# Side-chain recognition between a nanobody and a ParE-like toxin

The target is a bacterial ParE-like toxin domain-containing protein.

Target sequence: MNSRTTIQFRKLFADLPEQVQEQTRSAYRQFTKDPTHPSLRFKKVHPDLPIYSARISKNYRAVGQLDGDTIIWFWVGSHAEYDKLLGQL

Starting nanobody, numbered sequentially along the chain: EVQLVESGGGLVQPGGSLTLSCAASGSITSDGIMAWYRQAPGKKRELVAGILPEGLTFYMDSVKGRFTISRDNAKNSVYLQMNSLRAEDTAVYYCAAVDLLNVNKKYWGQGTLVTVSS

Predicted structure:
């Protein structure tokens, strides 16, 4: 499975605390090695749309859209903001 | 603050076509998820189609192959081309935007009525 990020993802990433940025980089490397690794909790999070999430840490999540064999990460943020994003999709 | 204004609704016969337009203030079309929703009388508002900032689209199954969402960032506008219209497509159609940089904010237009009838 291939992976890339959007401009909006990179803007959000830049505003994360440095520790969370490093946790995000670590999760990205783990996803590249093995997207099924239990720590990622990679899963579909919308019943109809190809929208997936991965765990960055206890309190942070990333969200992407699957397009063919590529996951396109368009959002990263706190778990509280993640719940709001999903509720608006 | 983002304002969304829909246009292009009207009366059309079954099998006909319409193009809906959504004019947005600011640059939300390039920074947000843009979507069309619809609400028929007595029904819940339902998602119809959406488009991500980098151009990926998604559709509900009931409109796939008949409807096409598109975006013109230079005009700050989003369009819904509706073909092969059916009576079931009769609804008020709403443009919506979710700001990916501030997910507390979802914006709605006022709606445009589409009536599919003989």
């Amino acid at each position: 499975m291939n992976s890339r990020t959007t401009i909006q993802f990179r803007k959000l990433f830049a505003d994360l605390p440095e520790q969370v940025q490093e946790q995000t980089r670590s999760a990205y490397r783990q996803f590249t090695k093995d997207p099924t690794h239990p720590s990622l909790r990679f899963k579909k999070v919308h019943p109809d749309l190809p929208i997936y999430s991965a765990r960055i840490s206890k309190n942070y999540r990333a969200v992407g859209q699957l397009d063919g064999d590529t996951i396109i990460w368009f959002w990263v943020g706190s778990h509280a903001e993640y719940d709001k994003l999903l509720g608006q999709l | 603050e983002v304002q969304l204004v829909e246009s292009g609704g009207g009366l059309v016969q079954p099998g006909g076509s319409l193009t809906l337009s959504c004019a947005a203030s600011g640059s939300i079309t390039s920074d947000g998820i843009m979507a069309w929703y619809r609400q028929a009388p007595g029904k819940k508002r339902e998602l119809v189609a959406g488009i991500l900032p980098e151009g990926l689209t998604f559709y509900m199954d009931s409109v796939k192959g008949r409807f096409t969402i598109s975006r013109d960032n230079a005009k700050n506008s989003v369009y819904l081309q509706m073909n092969s219209l059916r009576a079931e497509d009769t609804a008020v159609y709403y443009c919506a935007a979710v700001d990916l940089l501030n997910v507390n904010k979802k914006y709605w237009g006022q709606g445009t009525l589409v009536t599919v009838s003989s």

The effect of each substitution is inferred from a modelled interface, so structures and outcomes alike are computed, not measured.

## CDR2 and the target's strands

L56W, in the binder's CDR2, leaves predicted binding about the same as in the starting design, which serves as the template. Leu56 lies against target Gln65, Asp67 and Ile72, whereas tryptophan keeps only Ile72. The backbone of binder Thr57 gains a hydrogen bond to target Gln65, and binder Glu54 loses its salt bridge to target Arg4. These changes may offset one another, and the substitution is not kept.

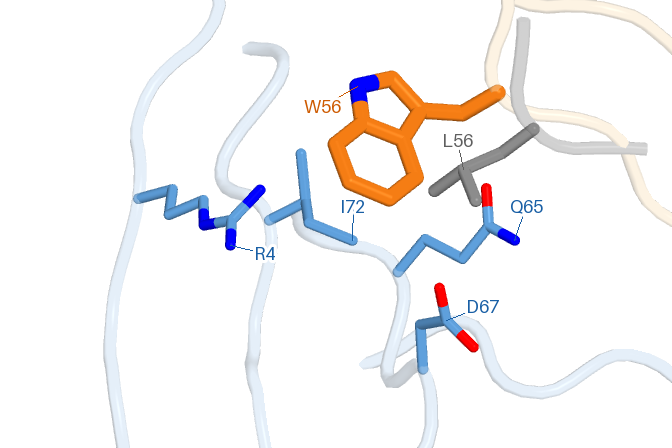
L56W beside target Arg4, Gln65, Asp67 and Ile72, with the old side chain in gray, the new one in orange and target residues in blue. Dashes in these pictures mark polar contacts in a single prediction; the discussion ignores those that don't recur across predictions.

The variant combining L52F and F58M in CDR2 with V98S in CDR3 comes out behind in the prediction. Phe52 still meets target Gln65 and Phe74, and Met58 still meets target Leu49. Val98 grazes target Leu85 and Gln88, while serine grazes only Gln88. With the partners so little changed, the contacts do not reveal which substitution is costly. The template stands.

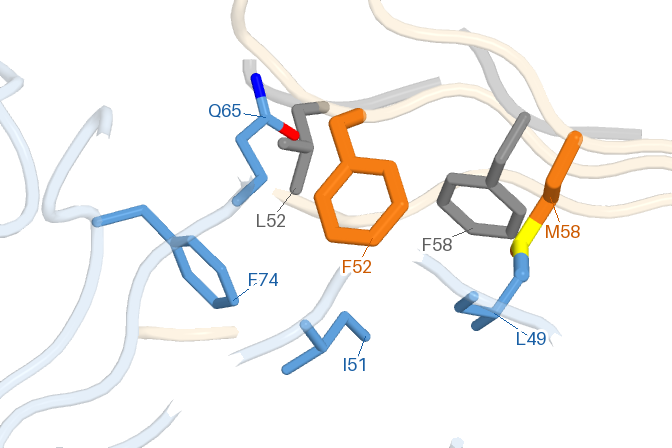
F58M and L52F with target Leu49, Ile51, Gln65 and Phe74.

Together, P53L, F58W and V98K, in the same two loops, are predicted to impair binding severely. Pro53 rests on target Gln8, but Leu53 instead touches target Phe74 and makes a backbone hydrogen bond to Gln65. Trp58 reaches target Asp48 as well as Leu49, Lys98 leans on target Gln88, and binder Leu100 no longer nestles against target Trp75. Losing the rigid proline may reshape CDR2, although no single substitution can be blamed. None is kept.

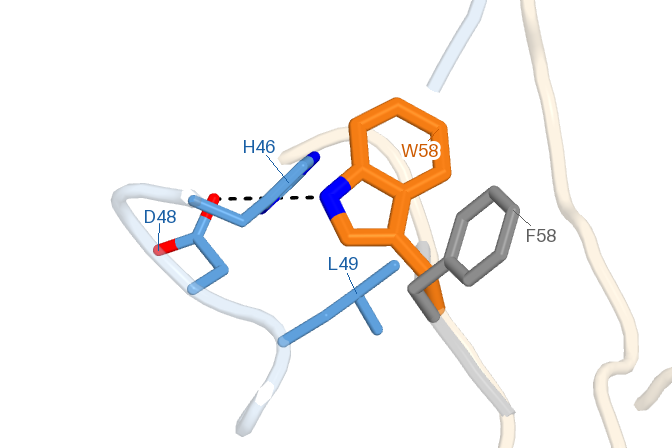
F58W near target His46, Asp48 and Leu49, with the old binder laid onto the new pose.

## CDR3 and CDR1 along the helices

For L100V in CDR3, the predicted effect is neutral. Leu100 fits against target Gln8, Phe74 and Trp75 and makes a backbone hydrogen bond to Trp75. The shorter valine retains only Gln8, and the salt bridge from binder Glu54 to target Arg4 also disappears. The contacts do not explain why these losses are tolerated. Leucine stays in the template.

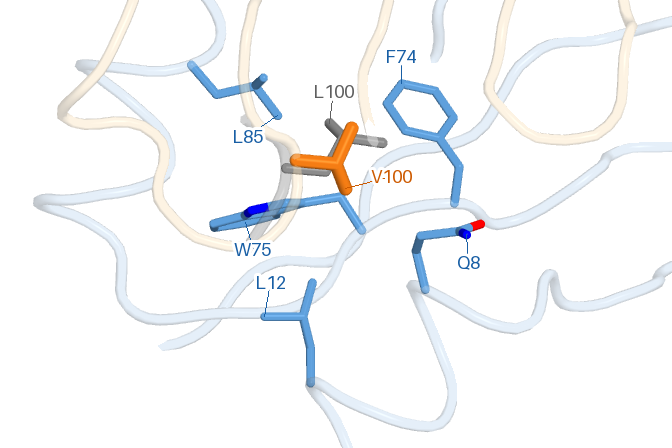
L100V among target Gln8, Leu12, Phe74, Trp75 and Leu85.

Further along CDR3, K106H comes out level with the template in the prediction. Lys106 lies along target Gln88 and donates a hydrogen bond to its backbone. Histidine keeps the contact without the bond, while binder Thr57 gains its backbone bond to target Gln65. The lysine's bond seems either minor or replaceable, and the template is unchanged.

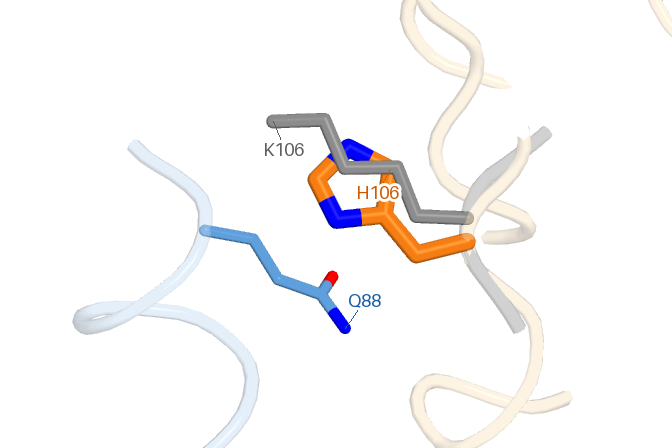
K106H next to target Gln88.

N104H, also in CDR3, is computed to make little difference. Asn104 touches and hydrogen-bonds to target Lys84. Histidine spans target Glu81 and Lys84 and moves the hydrogen bond to Glu81. This charged stretch of helix offers both a donor and an acceptor, so the exchange may be an even one. Asparagine is retained.

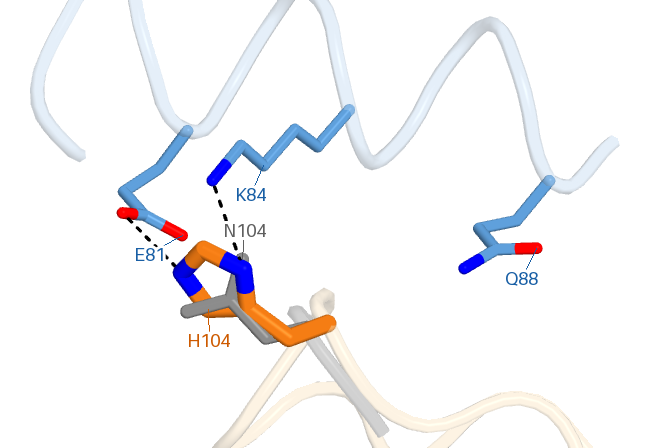
N104H with target Glu81, Lys84 and Gln88.

In CDR1, S30E is expected to give neither a stronger nor a weaker binder. Both residues bond to target Gln8 through the backbone, which plausibly makes the side chain unimportant. New hydrogen bonds from binder Asp31 to target Gln8 and from binder Thr57 to target Gln65 bring no evident benefit, and Ser30 remains.

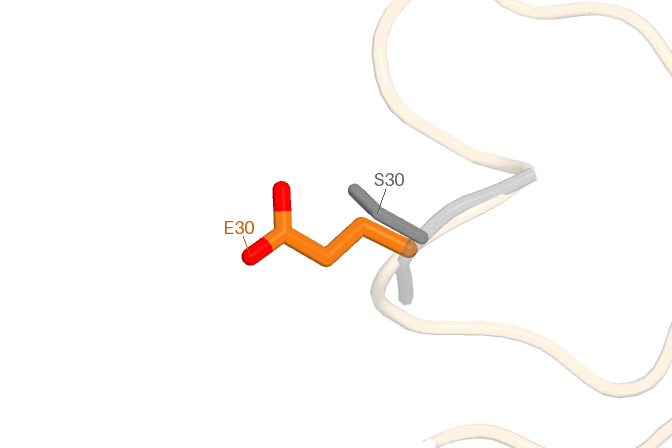
S30E, with no target residue close enough to be drawn.

## The two flanks: CDR2 and CDR3

A variant carrying L56F in CDR2 with V98L and V103L in CDR3 ties with the template in the prediction. Leu98 sits more fully against target Gln88 than valine does. Leu103 adds target Lys84 to the valine's contacts with Trp75, Glu81 and Leu85. Phe56, like tryptophan before it, keeps only target Ile72, and binder Thr57 again bonds to target Gln65. Meanwhile binder Leu100 loses both its packing and its hydrogen bond with target Trp75. Gains and losses may cancel, and the set is not adopted.

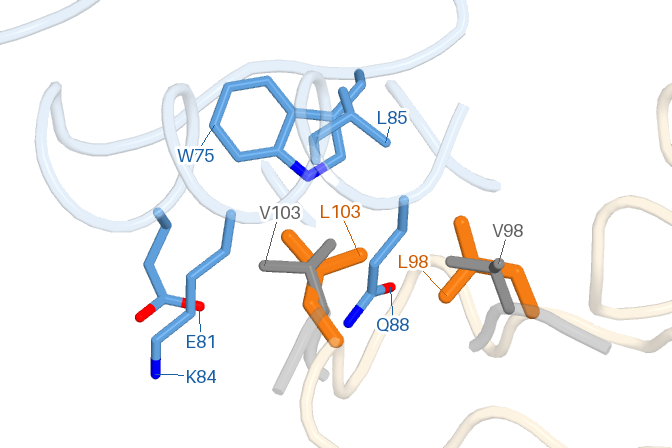
V103L and V98L against target Trp75, Glu81, Lys84, Leu85 and Gln88.

F58Q in CDR2 has no appreciable predicted effect. Phe58 covers Leu49 in a target loop, and glutamine touches both Leu49 and the neighboring Pro50. An aromatic ring therefore appears unnecessary for this contact, though the template keeps it.

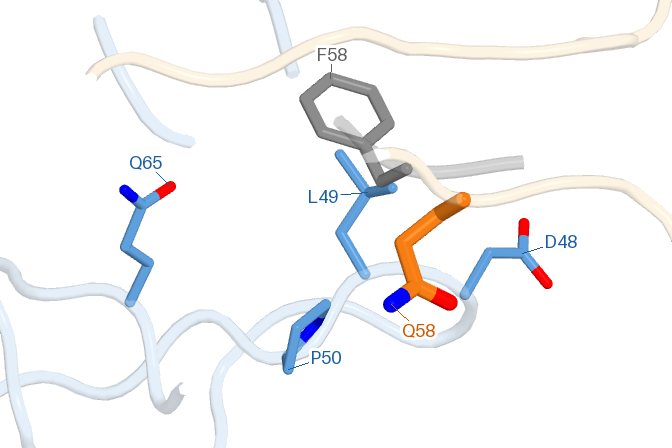
F58Q beside target Asp48, Leu49, Pro50 and Gln65.

With L56T, predicted binding is again essentially unchanged. The small, polar threonine reaches target Gln65 but gives up the leucine's contacts with Asp67 and Ile72. Since both larger and smaller side chains are tolerated, hydrophobic packing at this CDR2 position probably contributes little. Threonine is not carried forward.

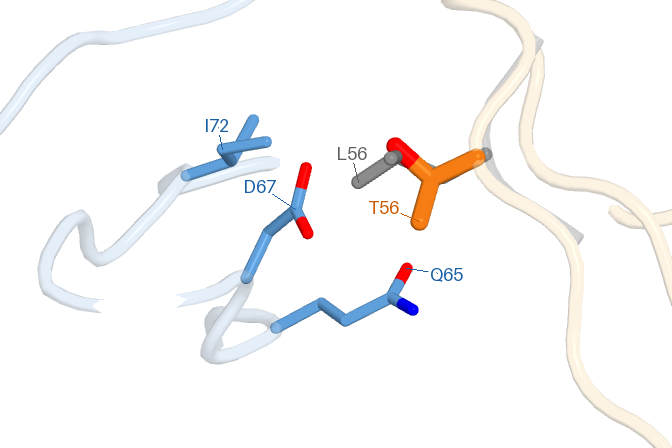
L56T with target Gln65, Asp67 and Ile72.

G32S in CDR1, joined by V103L and K105R in CDR3, is predicted to improve binding. Neither glycine nor serine at 32 holds a lasting contact with the target, and either residue at 105 only brushes target Gln88. Leu103 extends to target Lys84 while keeping Trp75, Glu81, Leu85 and the backbone bond to Gln88. Elsewhere, binder Asp31 settles against target Gln8 and hydrogen-bonds to it, and binder Thr57 bonds to target Gln65. Fuller packing at 103 is a plausible contributor, but this variant cannot separate the three substitutions. All three enter the template.

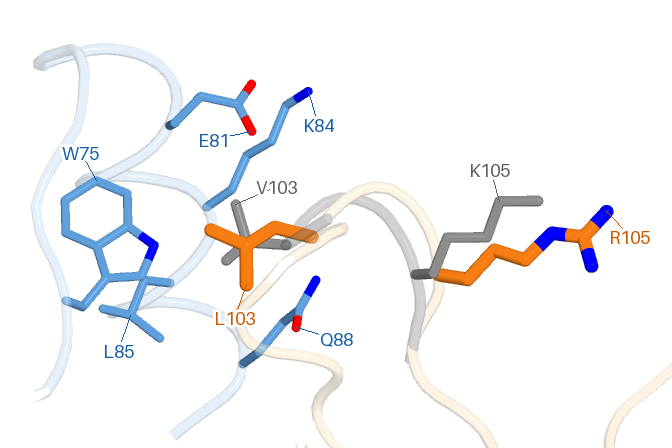
V103L and K105R near target Trp75, Glu81, Lys84, Leu85 and Gln88.

On this new template, L103Y is computed to be neutral. Of the leucine's packing partners, tyrosine keeps only target Glu81, and its backbone bond shifts from target Gln88 to Lys84. Binder Asn104 may compensate, since it now touches target Trp75 and hydrogen-bonds to both that residue and the Glu81 backbone. The salt bridge between binder Asp31 and target Lys11 is lost without a net penalty. Leu103 is retained.

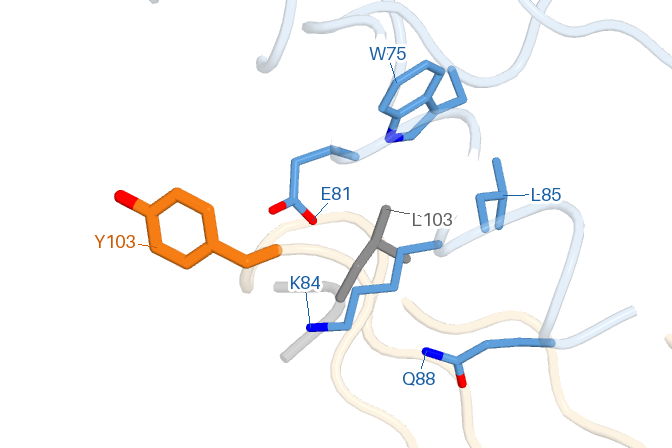
L103Y among target Trp75, Glu81, Lys84, Leu85 and Gln88.

The CDR3 combination L103P, N104D and K106L is expected to be a weaker binder. Pro103 keeps target Glu81, Leu85 and the backbone bond to Gln88, but no longer reaches Trp75 or Lys84. Asp104 forms a salt bridge with target Lys84 in place of the asparagine's hydrogen bond, and Leu106 touches target Gln88 without bonding to its backbone. Because K106H loses that same bond harmlessly, the proline is a reasonable suspect, though it is not tested alone. The variant is set aside.

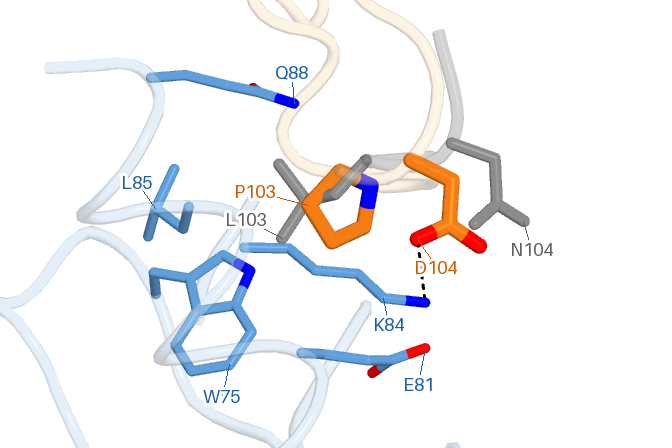
L103P and N104D with target Trp75, Glu81, Lys84, Leu85 and Gln88.

## Around the target's N-terminal strand and helix

L56D in CDR2 comes out ahead in the prediction. Aspartate gives up the leucine's packing with target Gln65 and Asp67, stays against Ile72, and forms a salt bridge with Arg4. Binder Glu54 also gains contact with target Ile7, while binder Leu52 loses target Gln65. The new charge pair apparently outweighs any repulsion from nearby target Asp67, a reading that fits the lack of gain from uncharged replacements here. Asp56 joins the template.

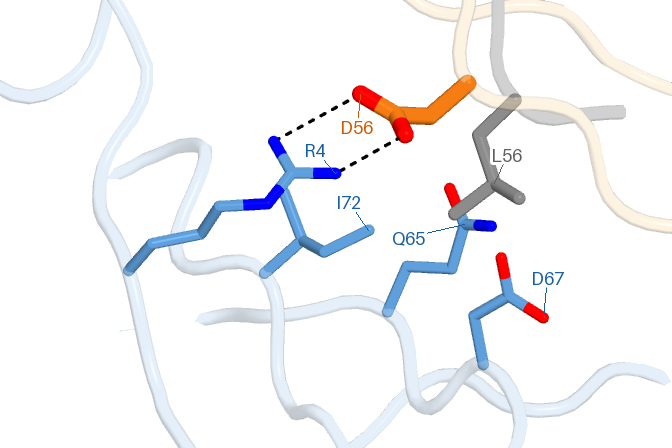
L56D beside target Arg4, Gln65, Asp67 and Ile72.

The predicted effect of L101K, in CDR3, is negative. Leu101 lies against Lys11 and Leu12 on the target helix, whereas lysine finds no stable partner. Binder Asp31 also loses its hydrogen bond to target Gln8. Leucine probably suits the nonpolar surface formed by Leu12 and the stem of Lys11, while a second positive charge would be unwelcome beside Lys11. Leu101 stays.

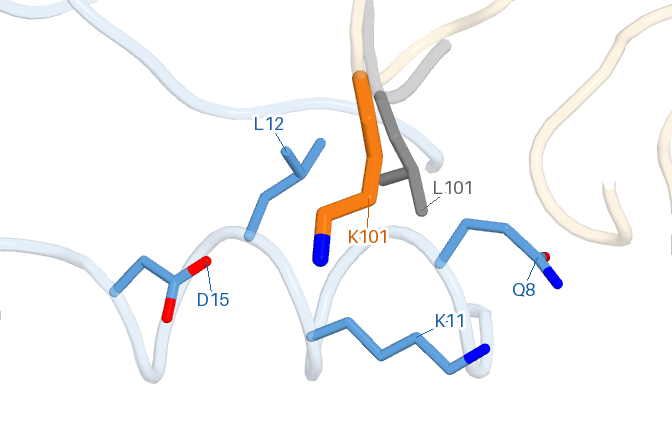
L101K near target Gln8, Lys11, Leu12 and Asp15.

D31I in CDR1 is computed to be strongly unfavorable. Asp31 touches and hydrogen-bonds to target Gln8 and pairs with the charge of target Lys11. The isoleucine side chain can make neither polar interaction and only skims Gln8. The L103Y variant loses the salt bridge without a net cost, so the damage here probably reflects losing these interactions together. The template keeps its aspartate.

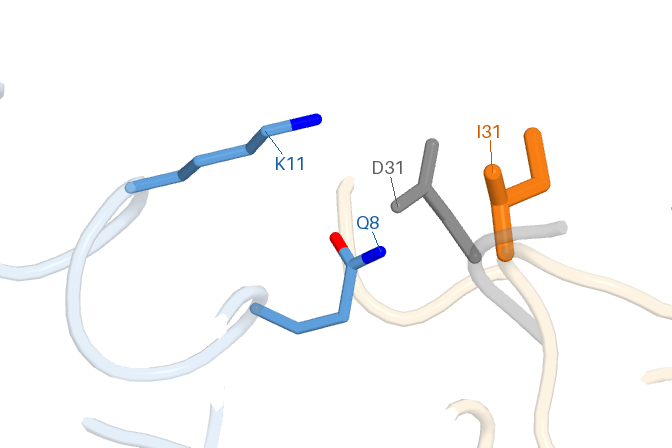
D31I with target Gln8 and Lys11.

## CDR3 and the target's C-terminal helix

L103V, which restores the starting residue, comes out behind in the prediction. Valine here meets the same target residues as leucine (Trp75, Glu81, Lys84 and Leu85) and keeps the backbone bond to Gln88. Binder Leu100 even gains a backbone bond to target Trp75, and binder Asn104 gains packing with target Lys84. The contacts alone do not explain the decline, though the longer leucine may fill the site more closely. This isolated change supports a role for V103L in the earlier gain, and leucine is kept.

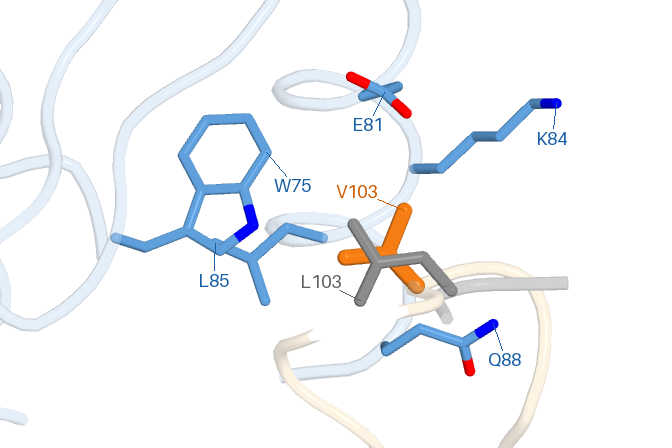
L103V against target Trp75, Glu81, Lys84, Leu85 and Gln88.

At the same position, L103D is predicted to impair binding greatly. Aspartate loses the packing with target Trp75, Glu81, Lys84 and Leu85, and its backbone bond moves from Gln88 to Lys84. It also places a negative charge close to target Glu81. Tyrosine sheds much of the same packing harmlessly, which suggests that charge repulsion and the lack of bulk both matter. Binder Leu52, Glu54 and Leu101 gain interactions with target Gln65, Arg4 and Gln8, respectively, but these do not rescue the variant, and it is dropped.

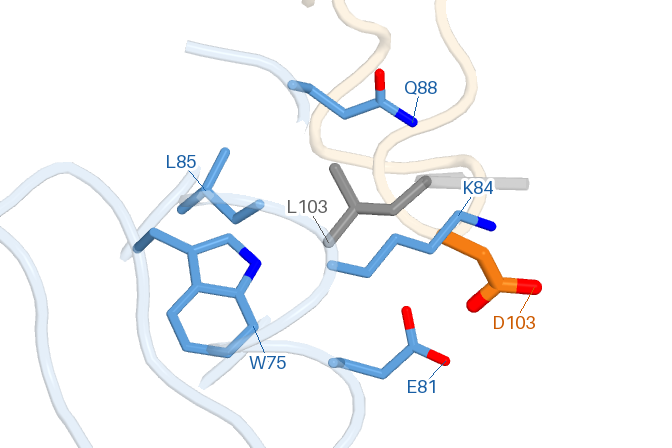
L103D among target Trp75, Glu81, Lys84, Leu85 and Gln88.

V98L, near the start of CDR3, is expected to give a stronger binder. Valine and leucine both rest against target Gln88, and the only other change is that binder Ile33 loses contact with target Phe74. The contacts offer no clear explanation, although the longer side chain may fit more snugly. The same substitution brings no net gain in the earlier variant with L56F and V103L, so its benefit may be masked there or depend on the surrounding sequence. Leu98 is adopted.

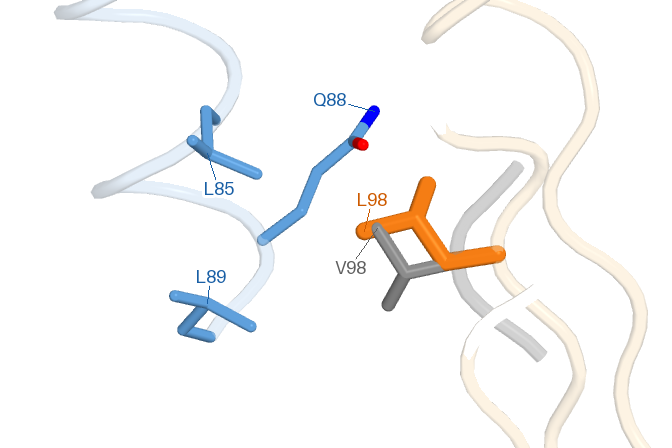
V98L beside target Leu85, Gln88 and Leu89.

## The whole interface

The best design carries G32S, L56D, V98L, V103L and K105R. It comes out far ahead of the starting nanobody in the prediction, and its interface is modelled with confidence.

Final sequence: EVQLVESGGGLVQPGGSLTLSCAASGSITSDSIMAWYRQAPGKKRELVAGILPEGDTFYMDSVKGRFTISRDNAKNSVYLQMNSLRAEDTAVYYCAALDLLNLNRKYWGQGTLVTVSS

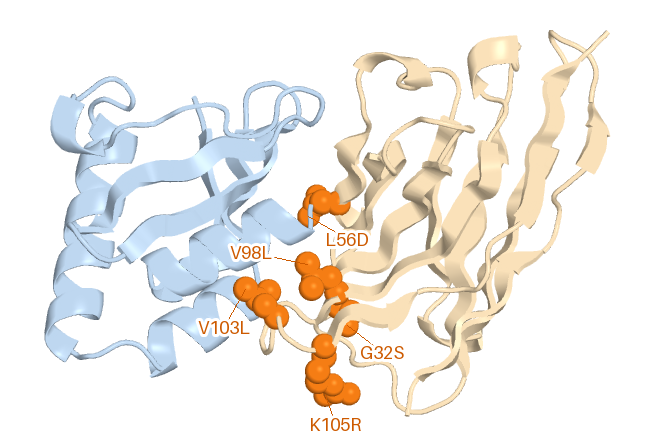
The final complex, with the target in pale blue, the binder in pale orange and the side chains that differ from the start as orange spheres.

The predictions favor a binder that sets acidic side chains opposite the target's N-terminal basic residues and leucines against its helices. Binder Asp31 engages target Gln8 and Lys11, and binder Asp56 pairs with target Arg4. In CDR3, Leu101 covers target Lys11 and Leu12, and Leu98 lies against target Gln88. Position 103 favors a large, uncharged side chain: leucine spans target Trp75, Glu81, Lys84 and Leu85, and tyrosine does about as well with different contacts.

Binder positions 30, 58, 100, 104 and 106 each tolerate the replacement tested alone, while the separate value of Ser32 and Arg105 is unknown. The predictions disfavor a nonpolar isoleucine at 31, lysine at 101, and valine or especially aspartate at 103. They also count against the combinations that alter Leu52 or Pro53 along with positions 58 and 98, and the one that includes proline at 103, though the responsible substitutions remain unresolved. Added charge appears to help where an opposite charge is within reach, and to hurt where it displaces nonpolar packing beside a like charge without finding such a partner.